A binder for the ribosomal N-acetyltransferase YdaF, from the Terrabacteria group, faced a chemically mixed site. Leucines and prolines lay among acidic and basic side chains, across loops, strands and a stretch of helix. The problem was to cover nonpolar surface without stripping water from polar groups and leaving them unpaired.

The target sequence was: MLKSVELVGTAVKLVPLENMHEQGLYEAAKPKEIWEHLPVKVHRLSDMKQLIESALTAKQEGRELPFAVFDIESHSIVGSTRFLDISLPNKSVEIGWTWYHPSVWRTRVNTECKYLLLKYCFEELKFHRVQFKTDARNKRSRAAIKRLGATQEGISRKHMLLPDGYVRDSVIFSIIDDEWPFVKKRLENFLHEASAENKENASN

The starting design, an 83-residue minibinder, was: MTADEKDAAERSRLFFIFMQAVYGAMNGSGIGRPRPRTRLRMLNRFIRDAKALARRNPKFRRVVRAHVKVARRERREVRRELA

Modelled complex:
Amino acid sequence: MLKSVELVGTAVKLVPLENMHEQGLYEAAKPKEIWEHLPVKVHRLSDMKQLIESALTAKQEGRELPFAVFDIESHSIVGSTRFLDISLPNKSVEIGWTWYHPSVWRTRVNTECKYLLLKYCFEELKFHRVQFKTDARNKRSRAAIKRLGATQEGISRKHMLLPDGYVRDSVIFSIIDDEWPFVKKRLENFLHEASAENKENASN
Amino acid sequence: MTADEKDAAERSRLFFIFMQAVYGAMNGSGIGRPRPRTRLRMLNRFIRDAKALARRNPKFRRVVRAHVKVARRERREVRRELA
Repeated sequence: MLKSVELVGTAVKLVPLENMHEQGLYEAAKPKEIWEHLPVKVHRLSDMKQLIESALTAKQEGRELPFAVFDIESHSIVGSTRFLDISLPNKSVEIGWTWYHPSVWRTRVNTECKYLLLKYCFEELKFHRVQFKTDARNKRSRAAIKRLGATQEGISRKHMLLPDGYVRDSVIFSIIDDEWPFVKKRLENFLHEASAENKENASN
Repeated sequence: MTADEKDAAERSRLFFIFMQAVYGAMNGSGIGRPRPRTRLRMLNRFIRDAKALARRNPKFRRVVRAHVKVARRERREVRRELA
């Protein structure tokens, strides 16, 4: 199973998720627009508690590595992201279950989070594959994942029954190790550009 | 707390159990789901409590029944794994 790691950038810090982050995550999660396109909605503190407990259980079983996302300037939690479906034998992982407070939408927070996670996977862990999944209806998320340089691999038709009864299709994307040098350059260029690059709700 | 408010909170709790047992990590892959024995306990709990909620509160009945149908299918698969 993956060891916990802290990843530090210029604008964000990814800290291994722990129970002590509950209140900060809940405060960041209050705007309702965060949850509009996600399969689970956090309405109350107990919803956040359940979400954290499930993530830490999955971590204990070696299936996930969840992070709290800190904005370095404000020293505040602004969201969360995770490694999901970790496979050490196959050297593969998914990056997902990503959400941010709207105050950091359209900023470099999402781009830097992806940069730190992908860099760690390909350069430190020497993984072969990182994948992403999103709701087929979520045009912003699909566009943001494509903009990273990810390849669309297909659609899992009728993939999930959501809380409102909708049966969602999920689009599957990937980045592979051979592509990382090119993707790395794209992300570094984006991080030099204006903050408008983060208009996409790829993480929501 | 009103009866409807209590039932809404119960539905939320049940849905978290459903998502963990059927999909694991909320990405829908199924690869990161809990071990089969844990999943079976969660599915049994979900089906029992969700049916009770559907019986007592018509407001949630249609959607809860849809989730129970999926959970029963998943439970049959888990039972085959454990056999």

All structures and binding effects here were computed rather than measured, and they may be mistaken. Each mutation was made in the binder and judged against the parent sequence, meaning the best design up to that point.

S29→M, in a binder loop, was expected to hurt binding. It exchanged a small hydroxyl side chain for a longer, nonpolar one, but neither the starting design nor the mutant could be placed reliably on the target, so there were no contacts to interpret.

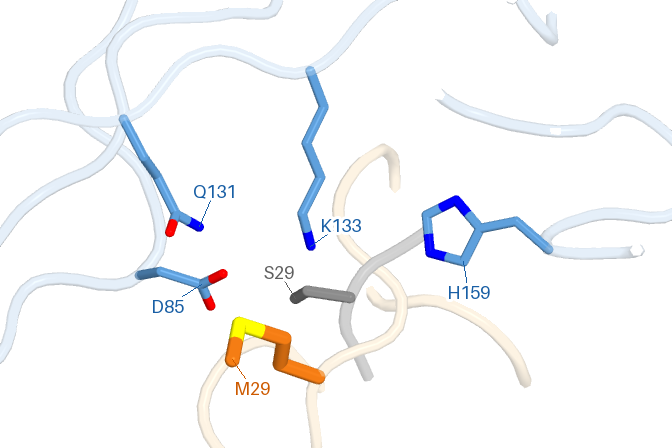
Binder mutation S29→M, with the old side chain in gray, the new one in orange, and target residues D85, Q131, K133 and H159 in blue. In every panel, a dashed line is a polar contact in that particular model; some don't hold up in repeat predictions, and the text doesn't count them.

N27→S, in the same loop, left predicted affinity about where it had been. This mutant did adopt a defined pose, in which the serine lay against target D85 and hydrogen-bonded to it, while its backbone bonded to target K133. Those plausible contacts brought no clear advantage, and the starting design remained the parent sequence.

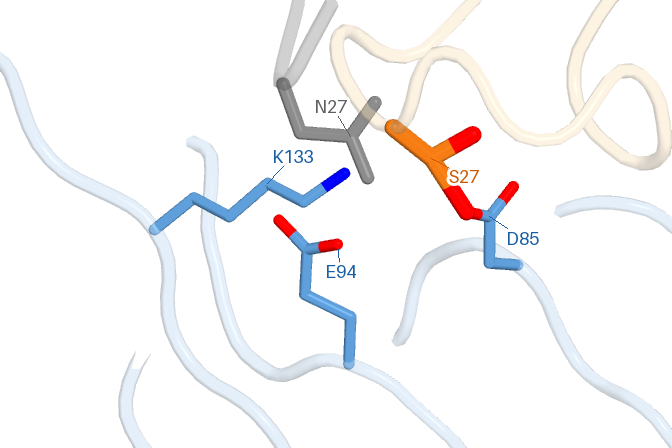
N27→S with target D85, E94 and K133, the earlier binder superimposed on the mutant's pose.

With R11→W, in the binder's first helix, predicted affinity rose sharply. Where the parent sequence had lacked a dependable pose, the tryptophan now donated a hydrogen bond to the backbone of target P163. An indole presents its NH on a rigid, largely nonpolar ring, which may have suited this leucine- and proline-containing segment better than a flexible, charged arginine. The mutation was carried forward.

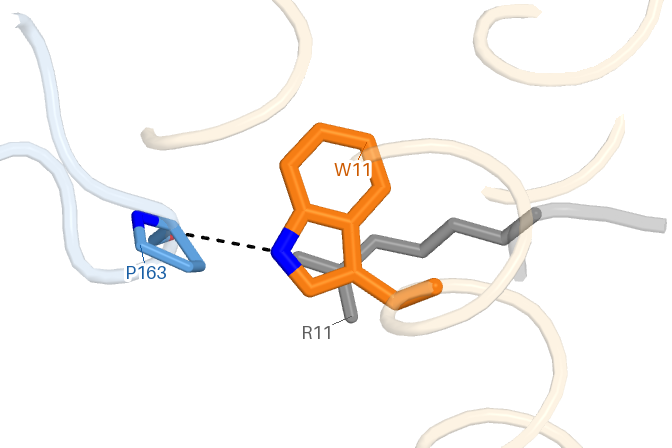
R11→W beside target P163.

K6→E, earlier in that helix, was favored by the calculation and was also kept. Neither residue made a lasting contact with the target. Elsewhere, binder R13 settled against target D47 in a salt bridge, also approaching the like charge of target R44, while binder M19 and N27 lost their packing against target V40 and L84, respectively. The benefit was presumably indirect, perhaps through the charge balance of a very basic binder.

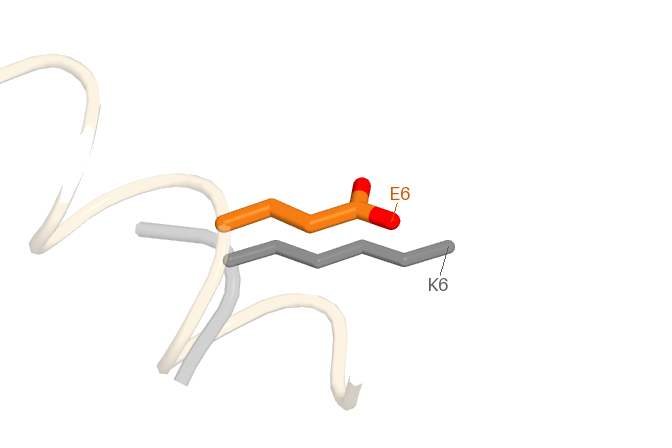
K6→E, with no target residue near enough to be drawn.

N27→S, tried again in this new background, made no appreciable difference to predicted binding. The asparagine's hydrogen bond to target R168 gave way to a backbone hydrogen bond with target H159, apparently an even trade. Asparagine stayed.

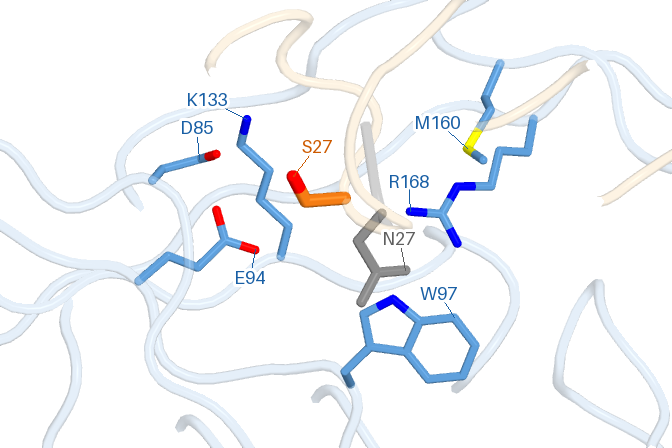
N27→S among target D85, E94, W97, K133, M160 and R168.

The loop mutation I31→V was essentially neutral in the calculation and was not adopted. Both branched side chains only grazed target D85, so shortening the residue by a carbon probably removed little that mattered.

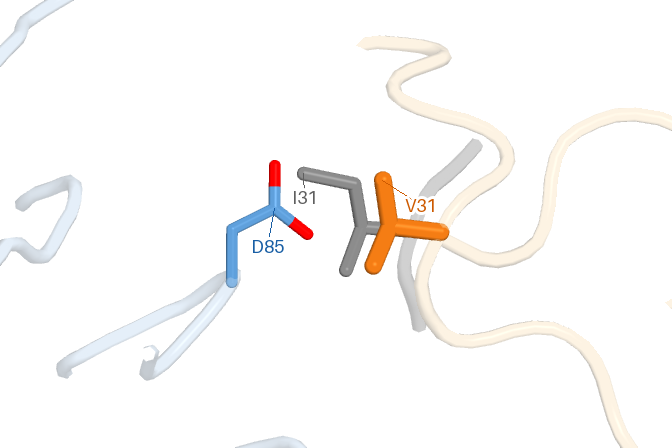
I31→V next to target D85.

The H67→M mutant, altered in the third helix, was predicted to bind far more weakly. Histidine had rested against target L161 and P163 and hydrogen-bonded to the backbone of target L162, whereas with methionine the binder had no reliable placement. Methionine could offer nonpolar surface but no side-chain donor, suggesting that the ring's shape, its hydrogen bond or both were important.

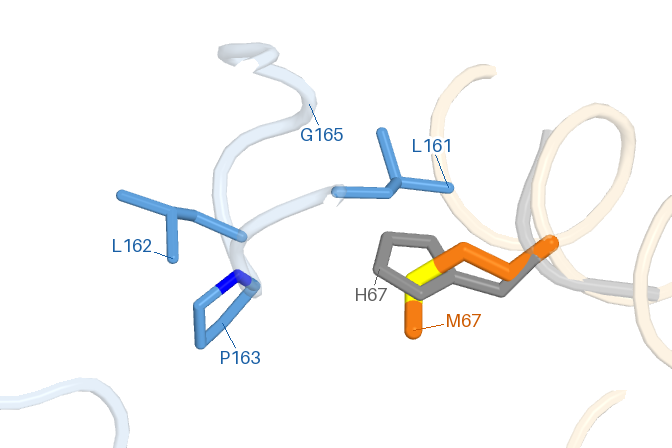
H67→M overlaid on the parent's pose, with target L161, L162, P163 and G165.

S29→F was expected neither to help nor to hurt. Serine had touched and hydrogen-bonded to target D85; phenylalanine instead lay against target K133, S156, H159 and I172, and binder R35 picked up a contact with target E61. The broader packing may only have repaid the lost polar interaction, and serine was retained.

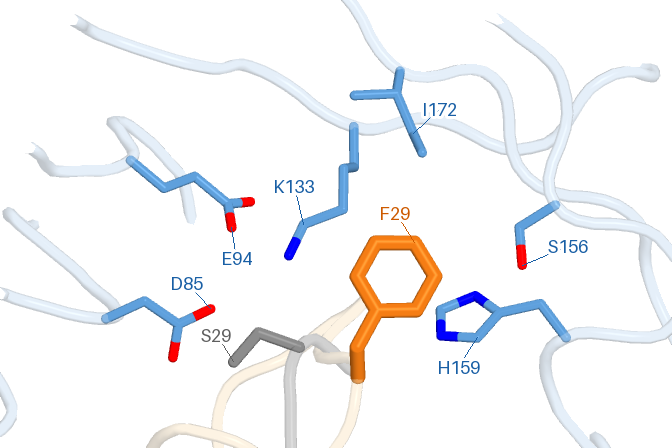
S29→F with target D85, E94, K133, S156, H159 and I172.

Predicted affinity fell steeply with the loop mutation R33→E. Arginine and glutamate each merely brushed target R63, so the contacts did not explain the loss. Charge pairing alone would have suggested that an acid should be welcome there.

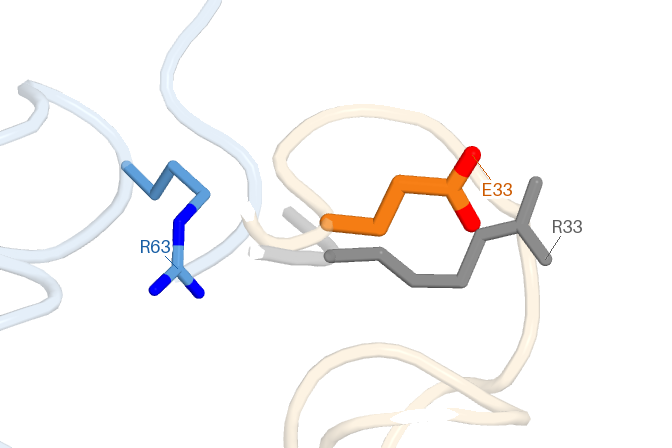
R33→E near target R63.

S12→A, in the first helix, was disfavored by the calculation. The serine had hydrogen-bonded to the backbone of target K41, while alanine made only glancing contact with target P39, V40 and K41. Removing the hydroxyl likely cost a well-placed bond without adding useful packing.

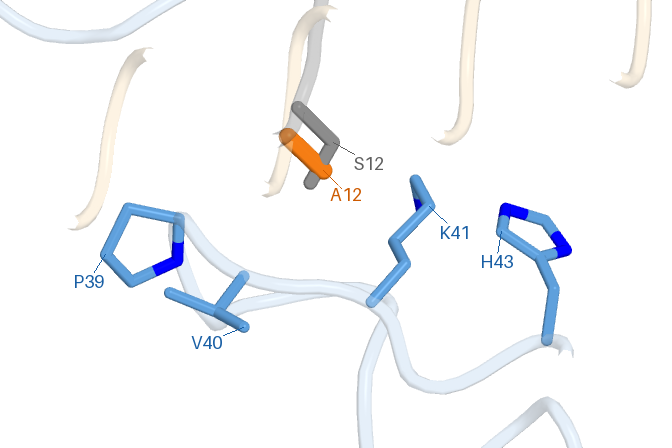
S12→A alongside target P39, V40, K41 and H43.

The F15→E mutant was expected to be a much weaker binder. From the first helix, phenylalanine had bridged two target segments, contacting P39 and V40 in one and L162 and P163 in the other. With glutamate, no trustworthy pose emerged. Burying a carboxylate among those nonpolar side chains would probably have carried a heavy desolvation cost.

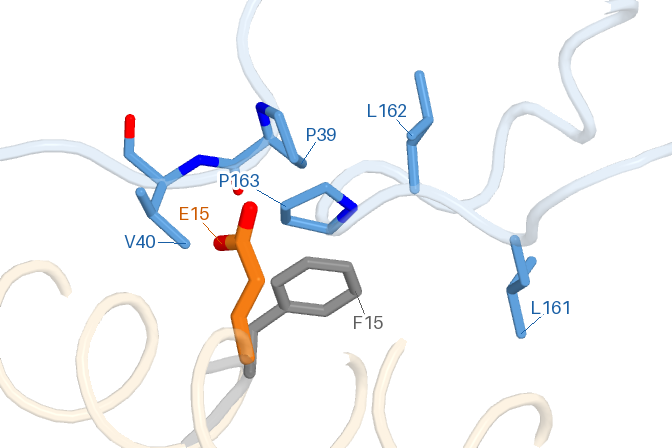
F15→E overlaid on the parent's pose, with target P39, V40, L161, L162 and P163.

A66→G, in the third helix, lowered predicted affinity. Both residues scarcely reached target L161, and binder F15 even gained packing against that leucine, so the contacts offered no clear cause. Glycine's poor helix propensity may have loosened the support for neighbouring binder H67.

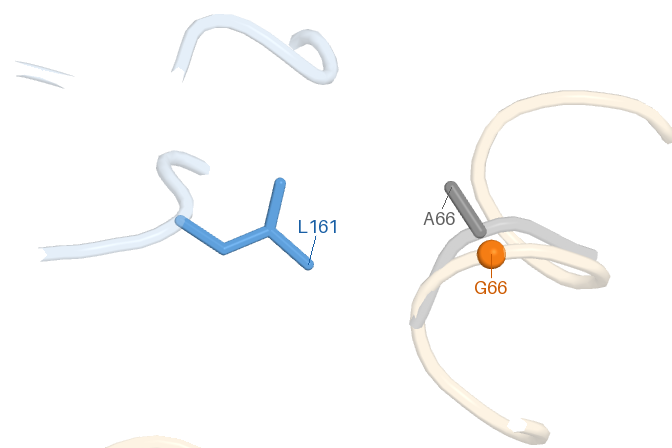
A66→G beside target L161.

R13→L, in the first helix, was expected to hurt binding badly. Leucine still lay against target D47 but could not form the arginine's salt bridge. Relief from the nearby positive charge of target R44 did not compensate, nor did new contacts from binder M1 to target R44 and binder R35 to target E61. The ion pair appeared to matter more than simply covering the aspartate.

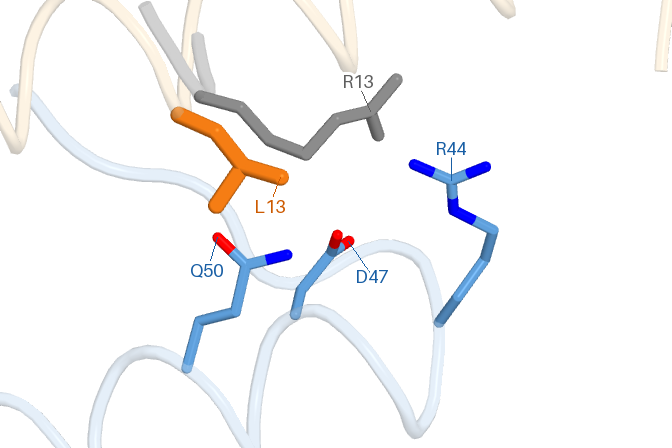
R13→L with target R44, D47 and Q50.

The F16→H mutant was predicted to bind more weakly. Phenylalanine had reached from the first helix across target V40, Q50, L51 and S54. Histidine kept the V40 and L51 contacts and hydrogen-bonded to S54, but no longer packed against Q50 or S54. The larger, less polar ring seemed the better match for this patch.

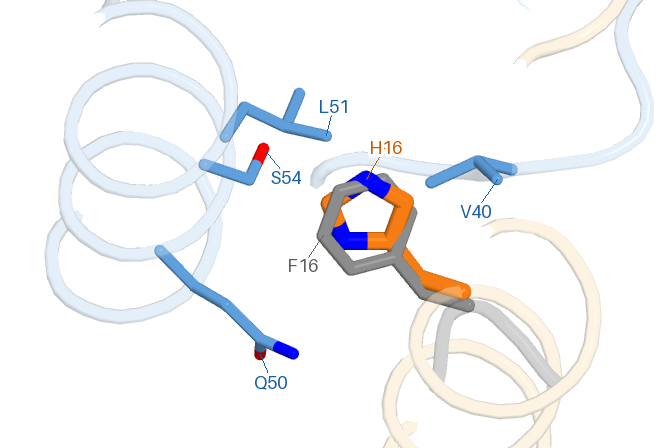
F16→H among target V40, Q50, L51 and S54.

F15→Y raised predicted affinity and entered the parent sequence. The ring kept its contacts with target P39, L162 and P163 and exchanged target V40 for L161, and the tyrosine hydrogen-bonded to that leucine's backbone. Binder N27 regained target L84, while binder M19 lost target M160. Unlike glutamate, tyrosine supplied a polar group while preserving the aromatic surface, which plausibly explained the gain.

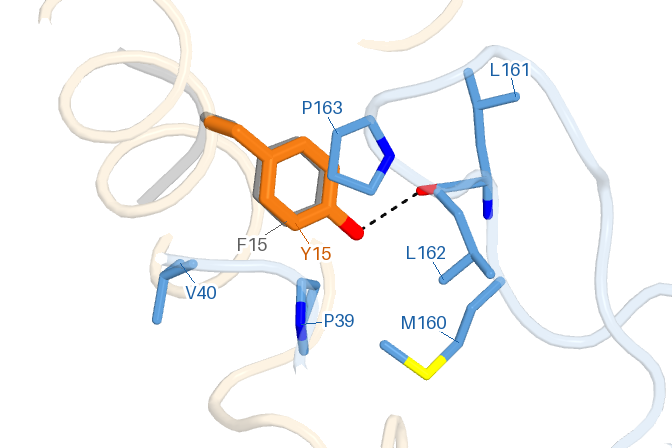
F15→Y with target P39, V40, M160, L161, L162 and P163.

Predicted binding was much the same after A9→S, which was not kept. Either small residue fitted between the first helix and target H43. Binder F16 gained contact with target W97, binder M19 returned to target M160, and binder N27 shifted its packing from target L84 to K133, all without evident net benefit.

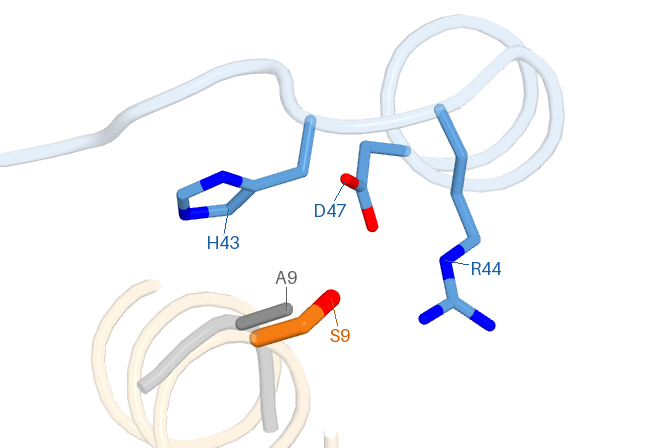
A9→S near target H43, R44 and D47.

The calculation was indifferent to N27→H, so the parent sequence stood. Asparagine had contacted target L84 and E94 and hydrogen-bonded to target D85 and E94; histidine instead leaned on target K133 and bonded to target R168. Binder M19 and P34 gained contacts with target M160 and R63, respectively, and binder M1 lost target H43. This charged region seemed to offer interchangeable partners for a polar residue.

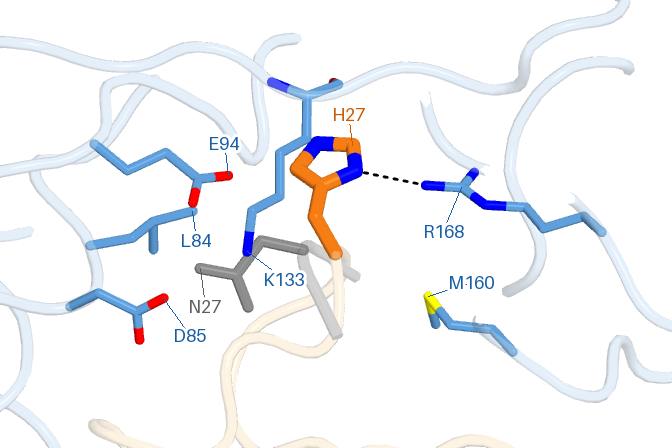
N27→H among target L84, D85, E94, K133, M160 and R168.

The loop mutant A25→G was predicted to bind more tightly, and the glycine was kept. Alanine had made only marginal contact with target E64 and M160, glycine just skimmed M160, and binder M1 lost its contact with target H43. None of this accounted for the gain, although glycine may have allowed a backbone conformation that was strained with alanine.

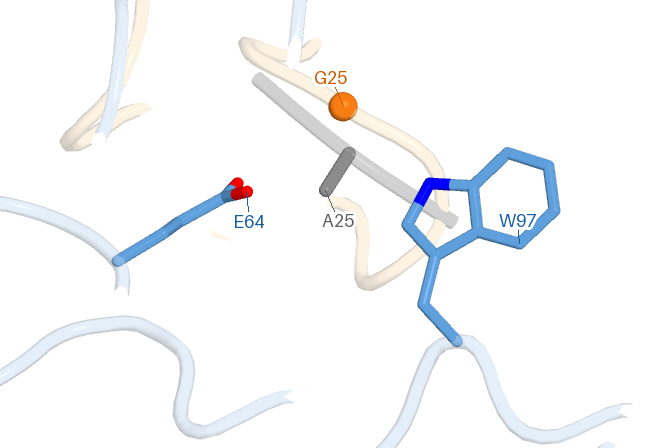
A25→G with target E64 and W97.

The best design overall combined K6→E, R11→W, F15→Y and A25→G. It was expected to be a far stronger binder than the starting design, and its interface was modelled with confidence.

Its sequence was: MTADEEDAAEWSRLYFIFMQAVYGGMNGSGIGRPRPRTRLRMLNRFIRDAKALARRNPKFRRVVRAHVKVARRERREVRRELA

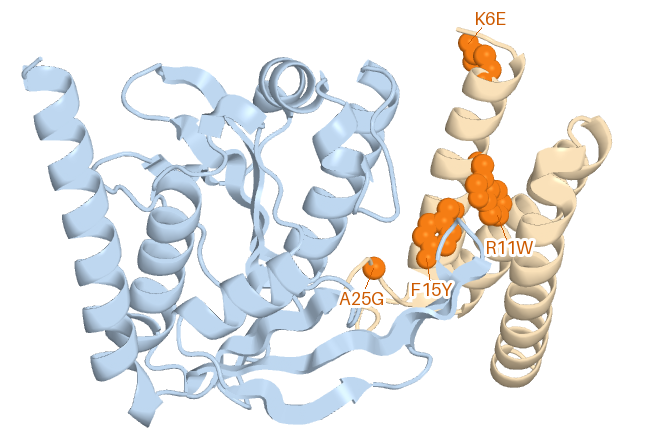
The whole final complex, with the target in pale blue, the binder in pale orange and the side chains that differ from the start as orange spheres.

Taken together, the predictions favored aromatic side chains able to hydrogen-bond to the target backbone from L161 to P163. Binder W11, Y15 and H67 all did this, as did Y23, which was never varied. Along the rest of the first helix, they favored a small hydroxyl at binder position 12 for the backbone of target K41, a positive charge at 13 for target D47, and a nonpolar ring at 16 for the patch around target V40 and L51. Alanine and serine served equally at binder position 9, and glutamate was preferred to lysine at 6.

The binder loop extended the interface, with M26 against target L38, P39 and W97, and N27 and S29 bonding to target D85. Here the predictions favored glycine at 25 and tolerated serine or histidine at 27, phenylalanine at 29 and valine at 31, though methionine at 29 was disfavored in the starting design. They argued most strongly against an acid at binder position 15 or 33, leucine at 13 and methionine at 67, and also against alanine at 12, histidine at 16 and glycine within the helix at 66.